The target is a DinB superfamily protein from Bacteroidota.

Target sequence: MDKRQSLLKSVALARHQFIQAASGLTYEQSQFKPTPDVWSVVDNVEHMVWAEMGGINGIWKTLDGIRNKKPIWTGEAIHHGLPIEKIIEKTWKEKEQVPEIAKPRWGGSVDYWIEALANCQNMLEALCDEMDGYDLEQIIYPHIISGPLNVVQRLEFLRFHLNRHQRQIENLKSLPDFPLAR

Starting minibinder: GKKIDFEKGILSLEELSDIWNDPETFVSFVAFYFNSKDPRLAFRLLEAFLDYAGEETGDYDFSDKFFKSQ

Predicted starting complex, target first:
Amino acid sequence: MDKRQSLLKSVALARHQFIQAASGLTYEQSQFKPTPDVWSVVDNVEHMVWAEMGGINGIWKTLDGIRNKKPIWTGEAIHHGLPIEKIIEKTWKEKEQVPEIAKPRWGGSVDYWIEALANCQNMLEALCDEMDGYDLEQIIYPHIISGPLNVVQRLEFLRFHLNRHQRQIENLKSLPDFPLAR
Amino acid sequence: GKKIDFEKGILSLEELSDIWNDPETFVSFVAFYFNSKDPRLAFRLLEAFLDYAGEETGDYDFSDKFFKSQ
Repeated sequence: MDKRQSLLKSVALARHQFIQAASGLTYEQSQFKPTPDVWSVVDNVEHMVWAEMGGINGIWKTLDGIRNKKPIWTGEAIHHGLPIEKIIEKTWKEKEQVPEIAKPRWGGSVDYWIEALANCQNMLEALCDEMDGYDLEQIIYPHIISGPLNVVQRLEFLRFHLNRHQRQIENLKSLPDFPLAR
Repeated sequence: GKKIDFEKGILSLEELSDIWNDPETFVSFVAFYFNSKDPRLAFRLLEAFLDYAGEETGDYDFSDKFFKSQ
């Protein structure tokens, strides 16, 4: 199995598991916040839609620049060969901010956001087909927090980020105050 | 929500406003984007929406910040 297909499968599994964690909830359960500053289940799912859209767009924009000999970024690949978990350990602080557009705005039906997110794999796979013949480690652009990341690390980040927000949903569901299914 | 023909490859200001202001229209746009078999078309539409969002929020670097945040 080639490295690209293995990475794509890992993201697909993480997305499936994230969606499973957010599925089967009553409206009240999906809206629950233990305090106003903690994201609800629907907030986490909406955020993932924005985040996945941004991640896919960033890979495409970088590829388009390389194809046209106008790369959007040039510089030192300071994270070359590192797994994403090591990079995050080095670069993320406990209280990193989400950019305004990636913050949940609407809430509403979690099922709407789940449906949107479930389709993300199709676009991700189509984008990866466009990278055929390129070295994924040479398609690099900066992450606002982590610095320069190549496509391998960006795909690993999508998986990591899905896992992270799945844990936030699971934590909500484990709270004593989490509403009962009625 | 409003029905938008995303396959036409361009969004009017009214359609961009609907995507920005109506959650059902936004979710339809995202579903189209993620399910597109034409990444170039999807990319073009998303960039148009991000430009609109930048104008609405007064954040001139909005598109650049968005794709680098992920």

All structures and binding outcomes described here were predicted computationally, not measured.

The first round, F43A, was predicted to be harmless, and the starting design remained the current lead. In the binder's third helix, F43 lay against target N57, W60 and K61. Alanine kept only W60, so the ring seemed dispensable in this pose.

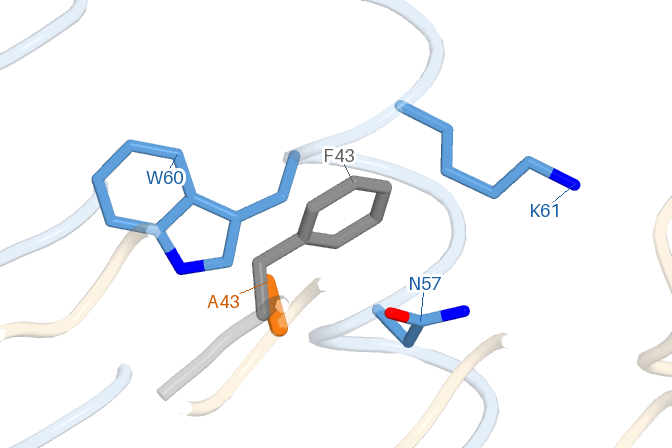
F43A beside target N57, W60 and K61, with the old side chain gray, the new one orange and target residues blue. Only one of the repeated predictions is pictured each time, with dashes for its possible hydrogen bonds; some don't hold up in repeat predictions, and the text doesn't count them.

F43P, at the same position, came out behind in the prediction. No reliable binding arrangement emerged. Since alanine was tolerated, the likely cause was proline disrupting the helix backbone.

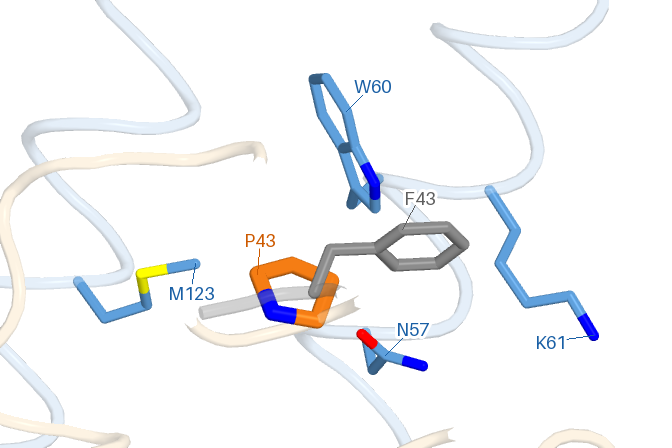
F43P with target N57, W60, K61 and M123.

A42L+F66W left predicted binding about level and was not kept. In the third helix, leucine reached target M123, which alanine had only grazed. In the fourth, F66 had met target W50, M53, G54 and I101, whereas tryptophan met I144 in a shifted pose. The two mutations' effects could not be separated.

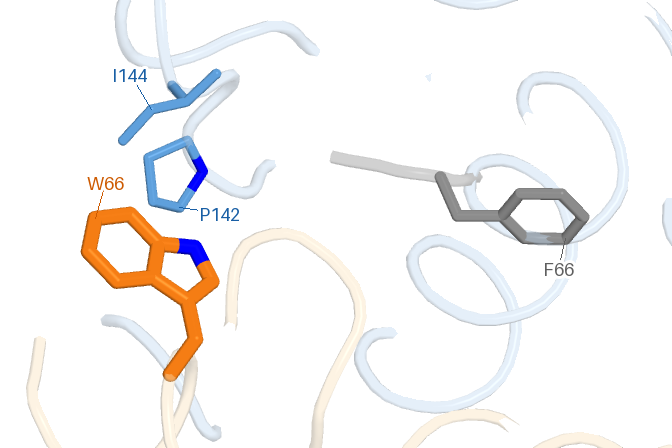
F66W near target P142 and I144, with the old binder overlaid on the new pose.

F49L made no real difference to the prediction and was set aside. This third-helix position lost its hold on target W50, perhaps offset by binder W20 and L50 reaching target I101.

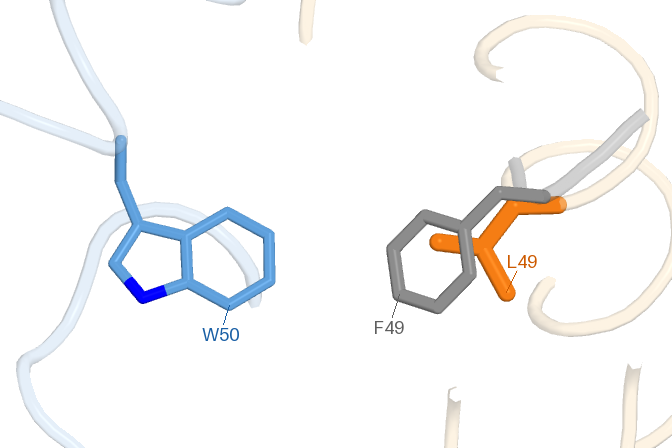
F49L beside target W50.

Q70Y, at the binder's C-terminus, came out even in the prediction and was also dropped. Tyrosine retained target A51, G54 and a backbone hydrogen bond to R154, and added H47, A102 and H161. Losses elsewhere, including binder W20's backbone hydrogen bond to target R105, may have cancelled any benefit.

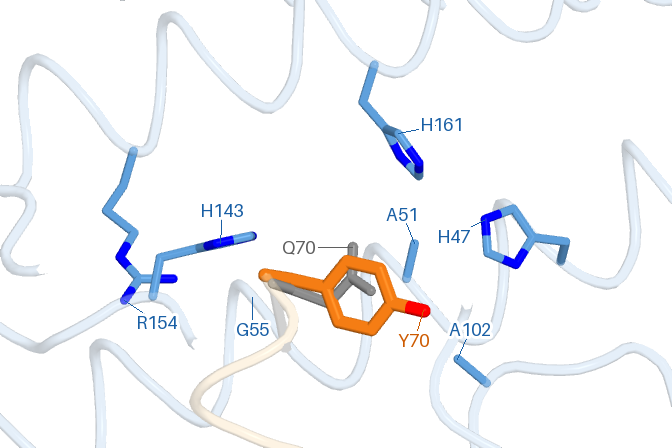
Q70Y among target H47, A51, A102, R154 and H161.

D64S, in the fourth helix, brought a large predicted gain and became the current lead. Neither residue held a steady contact with the target, but the pose shifted. Binder W20 gained target W50 and binder R40 gained target E130, while the second helix gave up some contacts with target V49, M53 and W113. Removing a negative charge may have favored this arrangement, though local contacts do not explain it.

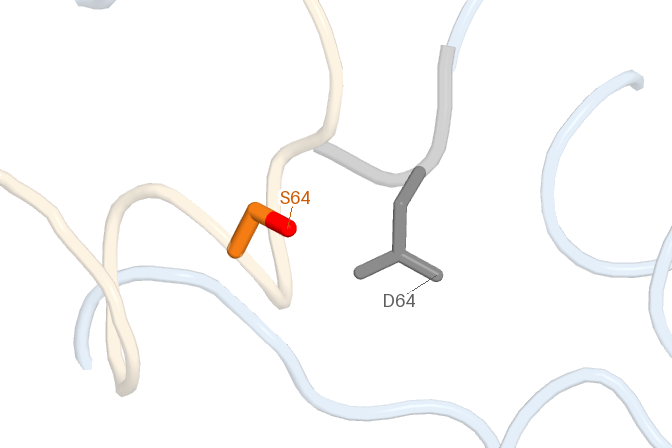
D64S, with the old binder overlaid on the new pose and no target residue near enough to draw.

On that background, F43L gave a poorer predicted binder. F43 now occupied a largely hydrophobic patch of target I56, W60, M123, A126 and L127, of which leucine reached only W60. The ring that was dispensable in the earlier pose apparently mattered in this one.

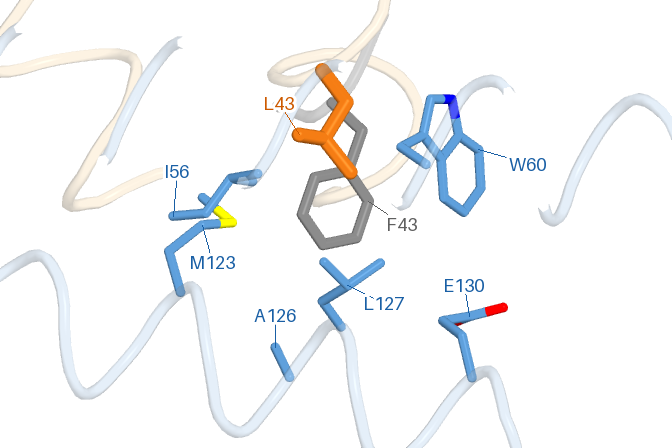
F43L with target I56, W60, M123, A126 and L127.

F26R, in the second helix, came out far behind in the prediction. Phenylalanine had nestled among target W50, M53 and W113, while arginine touched only W106, and binder W20 lost target W50 as well. A charged side chain was probably a poor match for this nonpolar cluster.

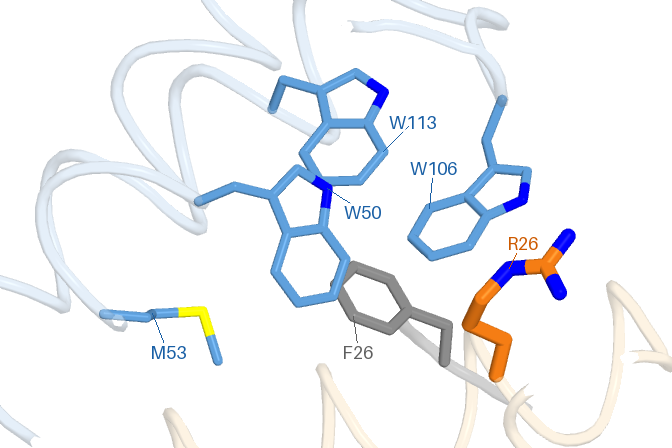
F26R among target W50, M53, W106 and W113.

D61T was predicted to be helpful and joined the current lead. In the loop before the fourth helix, aspartate had found no steady partner, but threonine rested against target P99 and I144. Its methyl group and lack of charge plausibly suited these nonpolar neighbors.

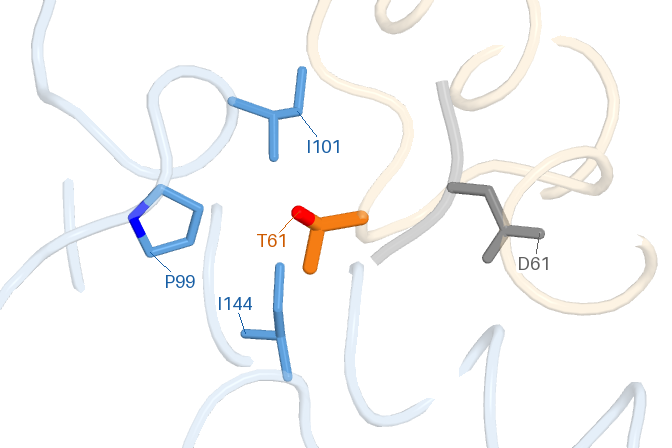
D61T near target P99, I101 and I144, with the old binder overlaid on the new pose.

The charge reversal E47R was neutral in the prediction and was not adopted. This third-helix position traded a salt bridge with target K61 for one with target D64, while still touching K61. With both partners nearby, the site seemed to accept either charge.

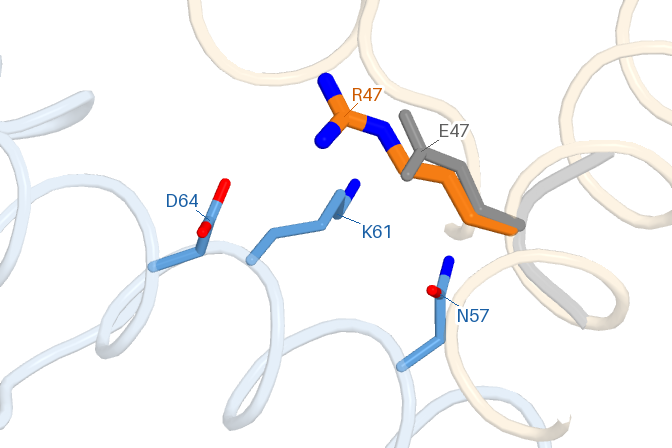
E47R with target N57, K61 and D64.

L46A was predicted to be harmless, leaving the current lead unchanged. From the third helix, leucine had covered target M53, I56 and N57, whereas alanine only brushed N57. Binder F29 and V30 picked up target M53, which may have compensated.

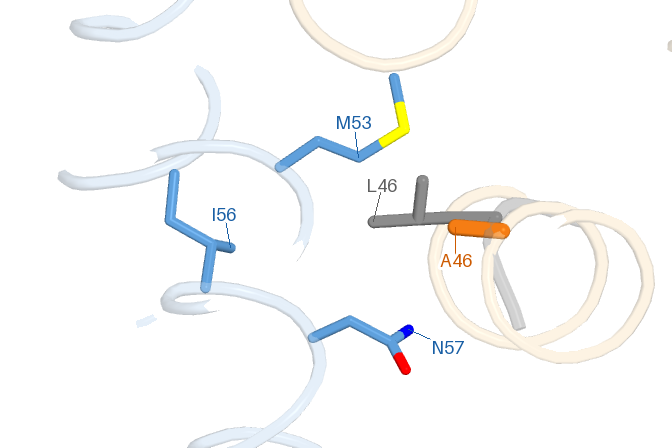
L46A beside target M53, I56 and N57.

F34A came out ahead in the prediction and was carried forward. This second-helix ring had touched target M53, N119, C120 and M123, and alanine retained just N119. However, binder F26 gained target V49 and binder V30 gained target M53, suggesting that less bulk let the helix settle more comfortably.

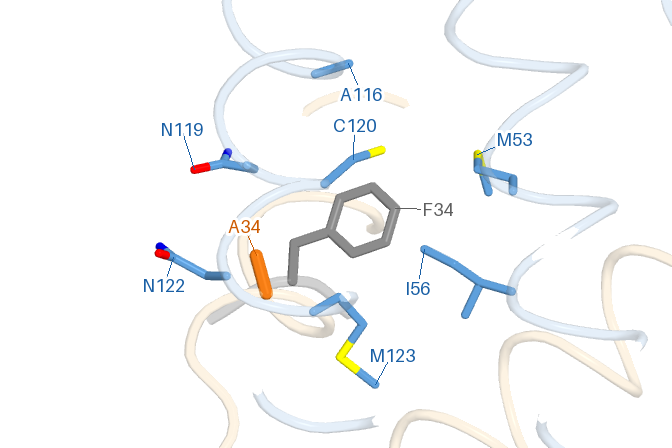
F34A with target M53, N119, C120 and M123.

V27F produced a better predicted binder, which became the current lead. On the same helix, valine had met target Y112 and E115, while phenylalanine lay against Y112, W113 and A116. The ring probably made fuller use of that aromatic surface than a short, branched side chain could.

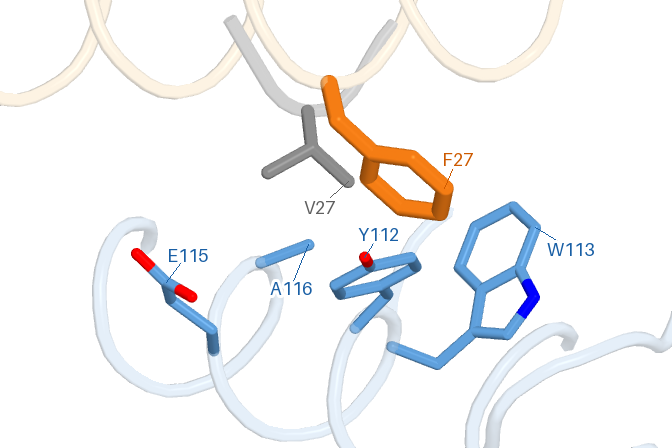
V27F beside target Y112, W113, E115 and A116.

With L50F, in the third helix, the prediction hardly moved, and leucine stayed. The ring extended beyond target N57 to M53, G54 and I101, but binder L46 and F49 lost target M53. The added bulk seemed mainly to redistribute the packing.

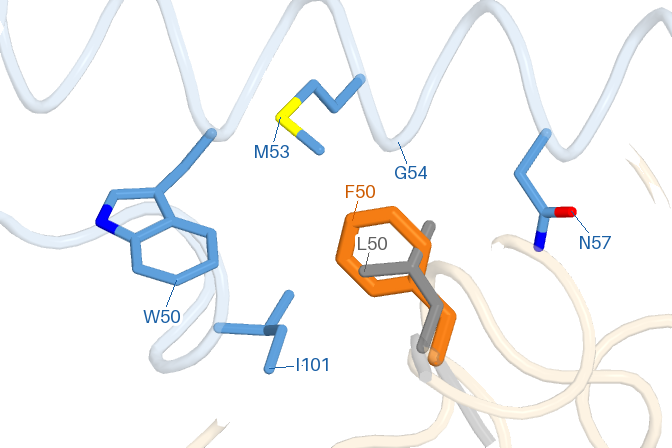
L50F among target M53, G54, N57 and I101.

W20V, in the first helix, caused a large predicted loss. Tryptophan had spanned target W50, I101 and R105, with a backbone hydrogen bond to R105. Valine lost all of this and merely skimmed target W106, presumably being too short to bridge the gap.

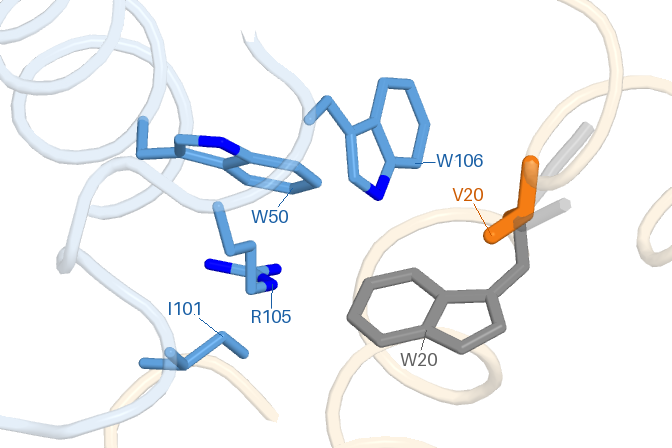
W20V with target W50, I101, R105 and W106.

Y33L+E47G yielded a predicted gain, and both mutations entered the current lead. In the second helix, leucine preserved tyrosine's contact with target M123. In the third, glycine gave up the salt bridge to target K61 and scarcely reached it or N57. These contacts do not explain the gain, and neither mutation can be credited alone.

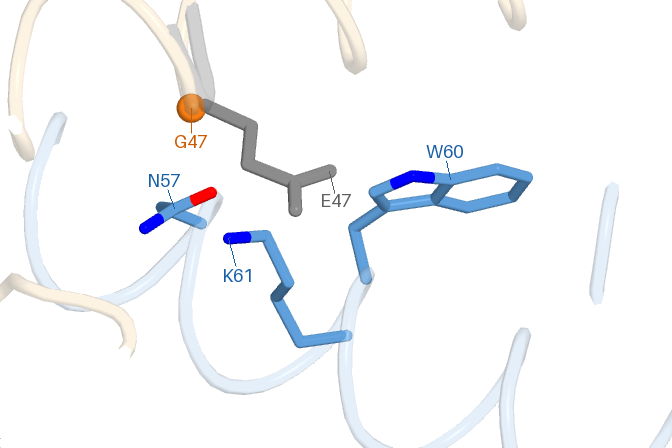
E47G near target N57, W60 and K61.

W20Y ran about level with the current lead in the prediction and was not retained. Tyrosine lost target W50 but stayed against R105 and made a backbone hydrogen bond to it. Set beside the valine result, this suggested that a large aromatic able to reach target R105 was sufficient.

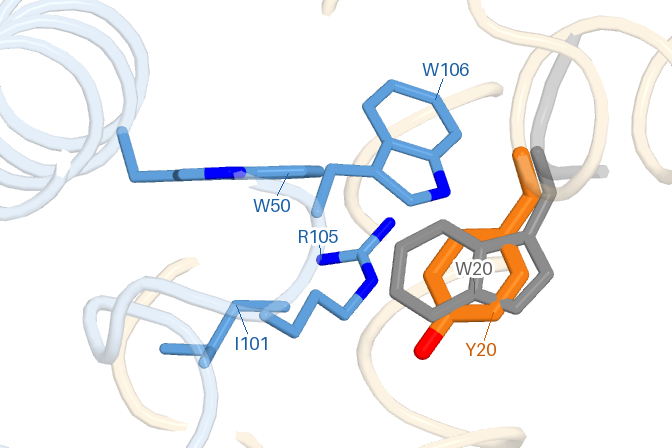
W20Y with target W50, I101, R105 and W106.

The best design overall carried V27F+Y33L+F34A+E47G+D61T+D64S. It came out far ahead of the start in the prediction, with a confidently modelled interface.

Final sequence: GKKIDFEKGILSLEELSDIWNDPETFFSFVAFLANSKDPRLAFRLLGAFLDYAGEETGDYTFSSKFFKSQ

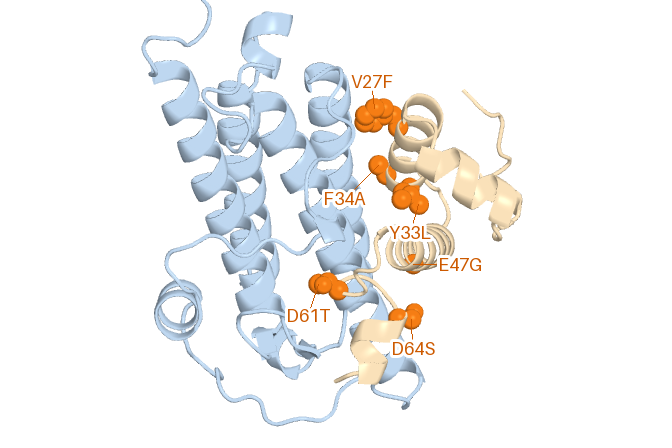
The final complex, with the target pale blue, the binder pale orange and side chains that differ from the start as orange spheres.

Against this target, the predictions favor an interface carried by aromatic side chains. Binder position 20 suits tryptophan or tyrosine against target R105. Phenylalanine suits position 26 among target W50, M53, W106 and W113, position 27 against target Y112 and W113, and, in the final pose, position 43 over target I56, W60 and L127. Smaller, uncharged residues are favored elsewhere on the binder: alanine at 34, threonine at 61 beside target P99 and I144, and serine at 64, whose large effect appears indirect. A salt bridge from binder position 47 seems unnecessary, and larger rings at 50 or 70 offered no predicted advantage. The predictions argue against valine at 20, arginine at 26, and proline or, in the final pose, leucine at 43.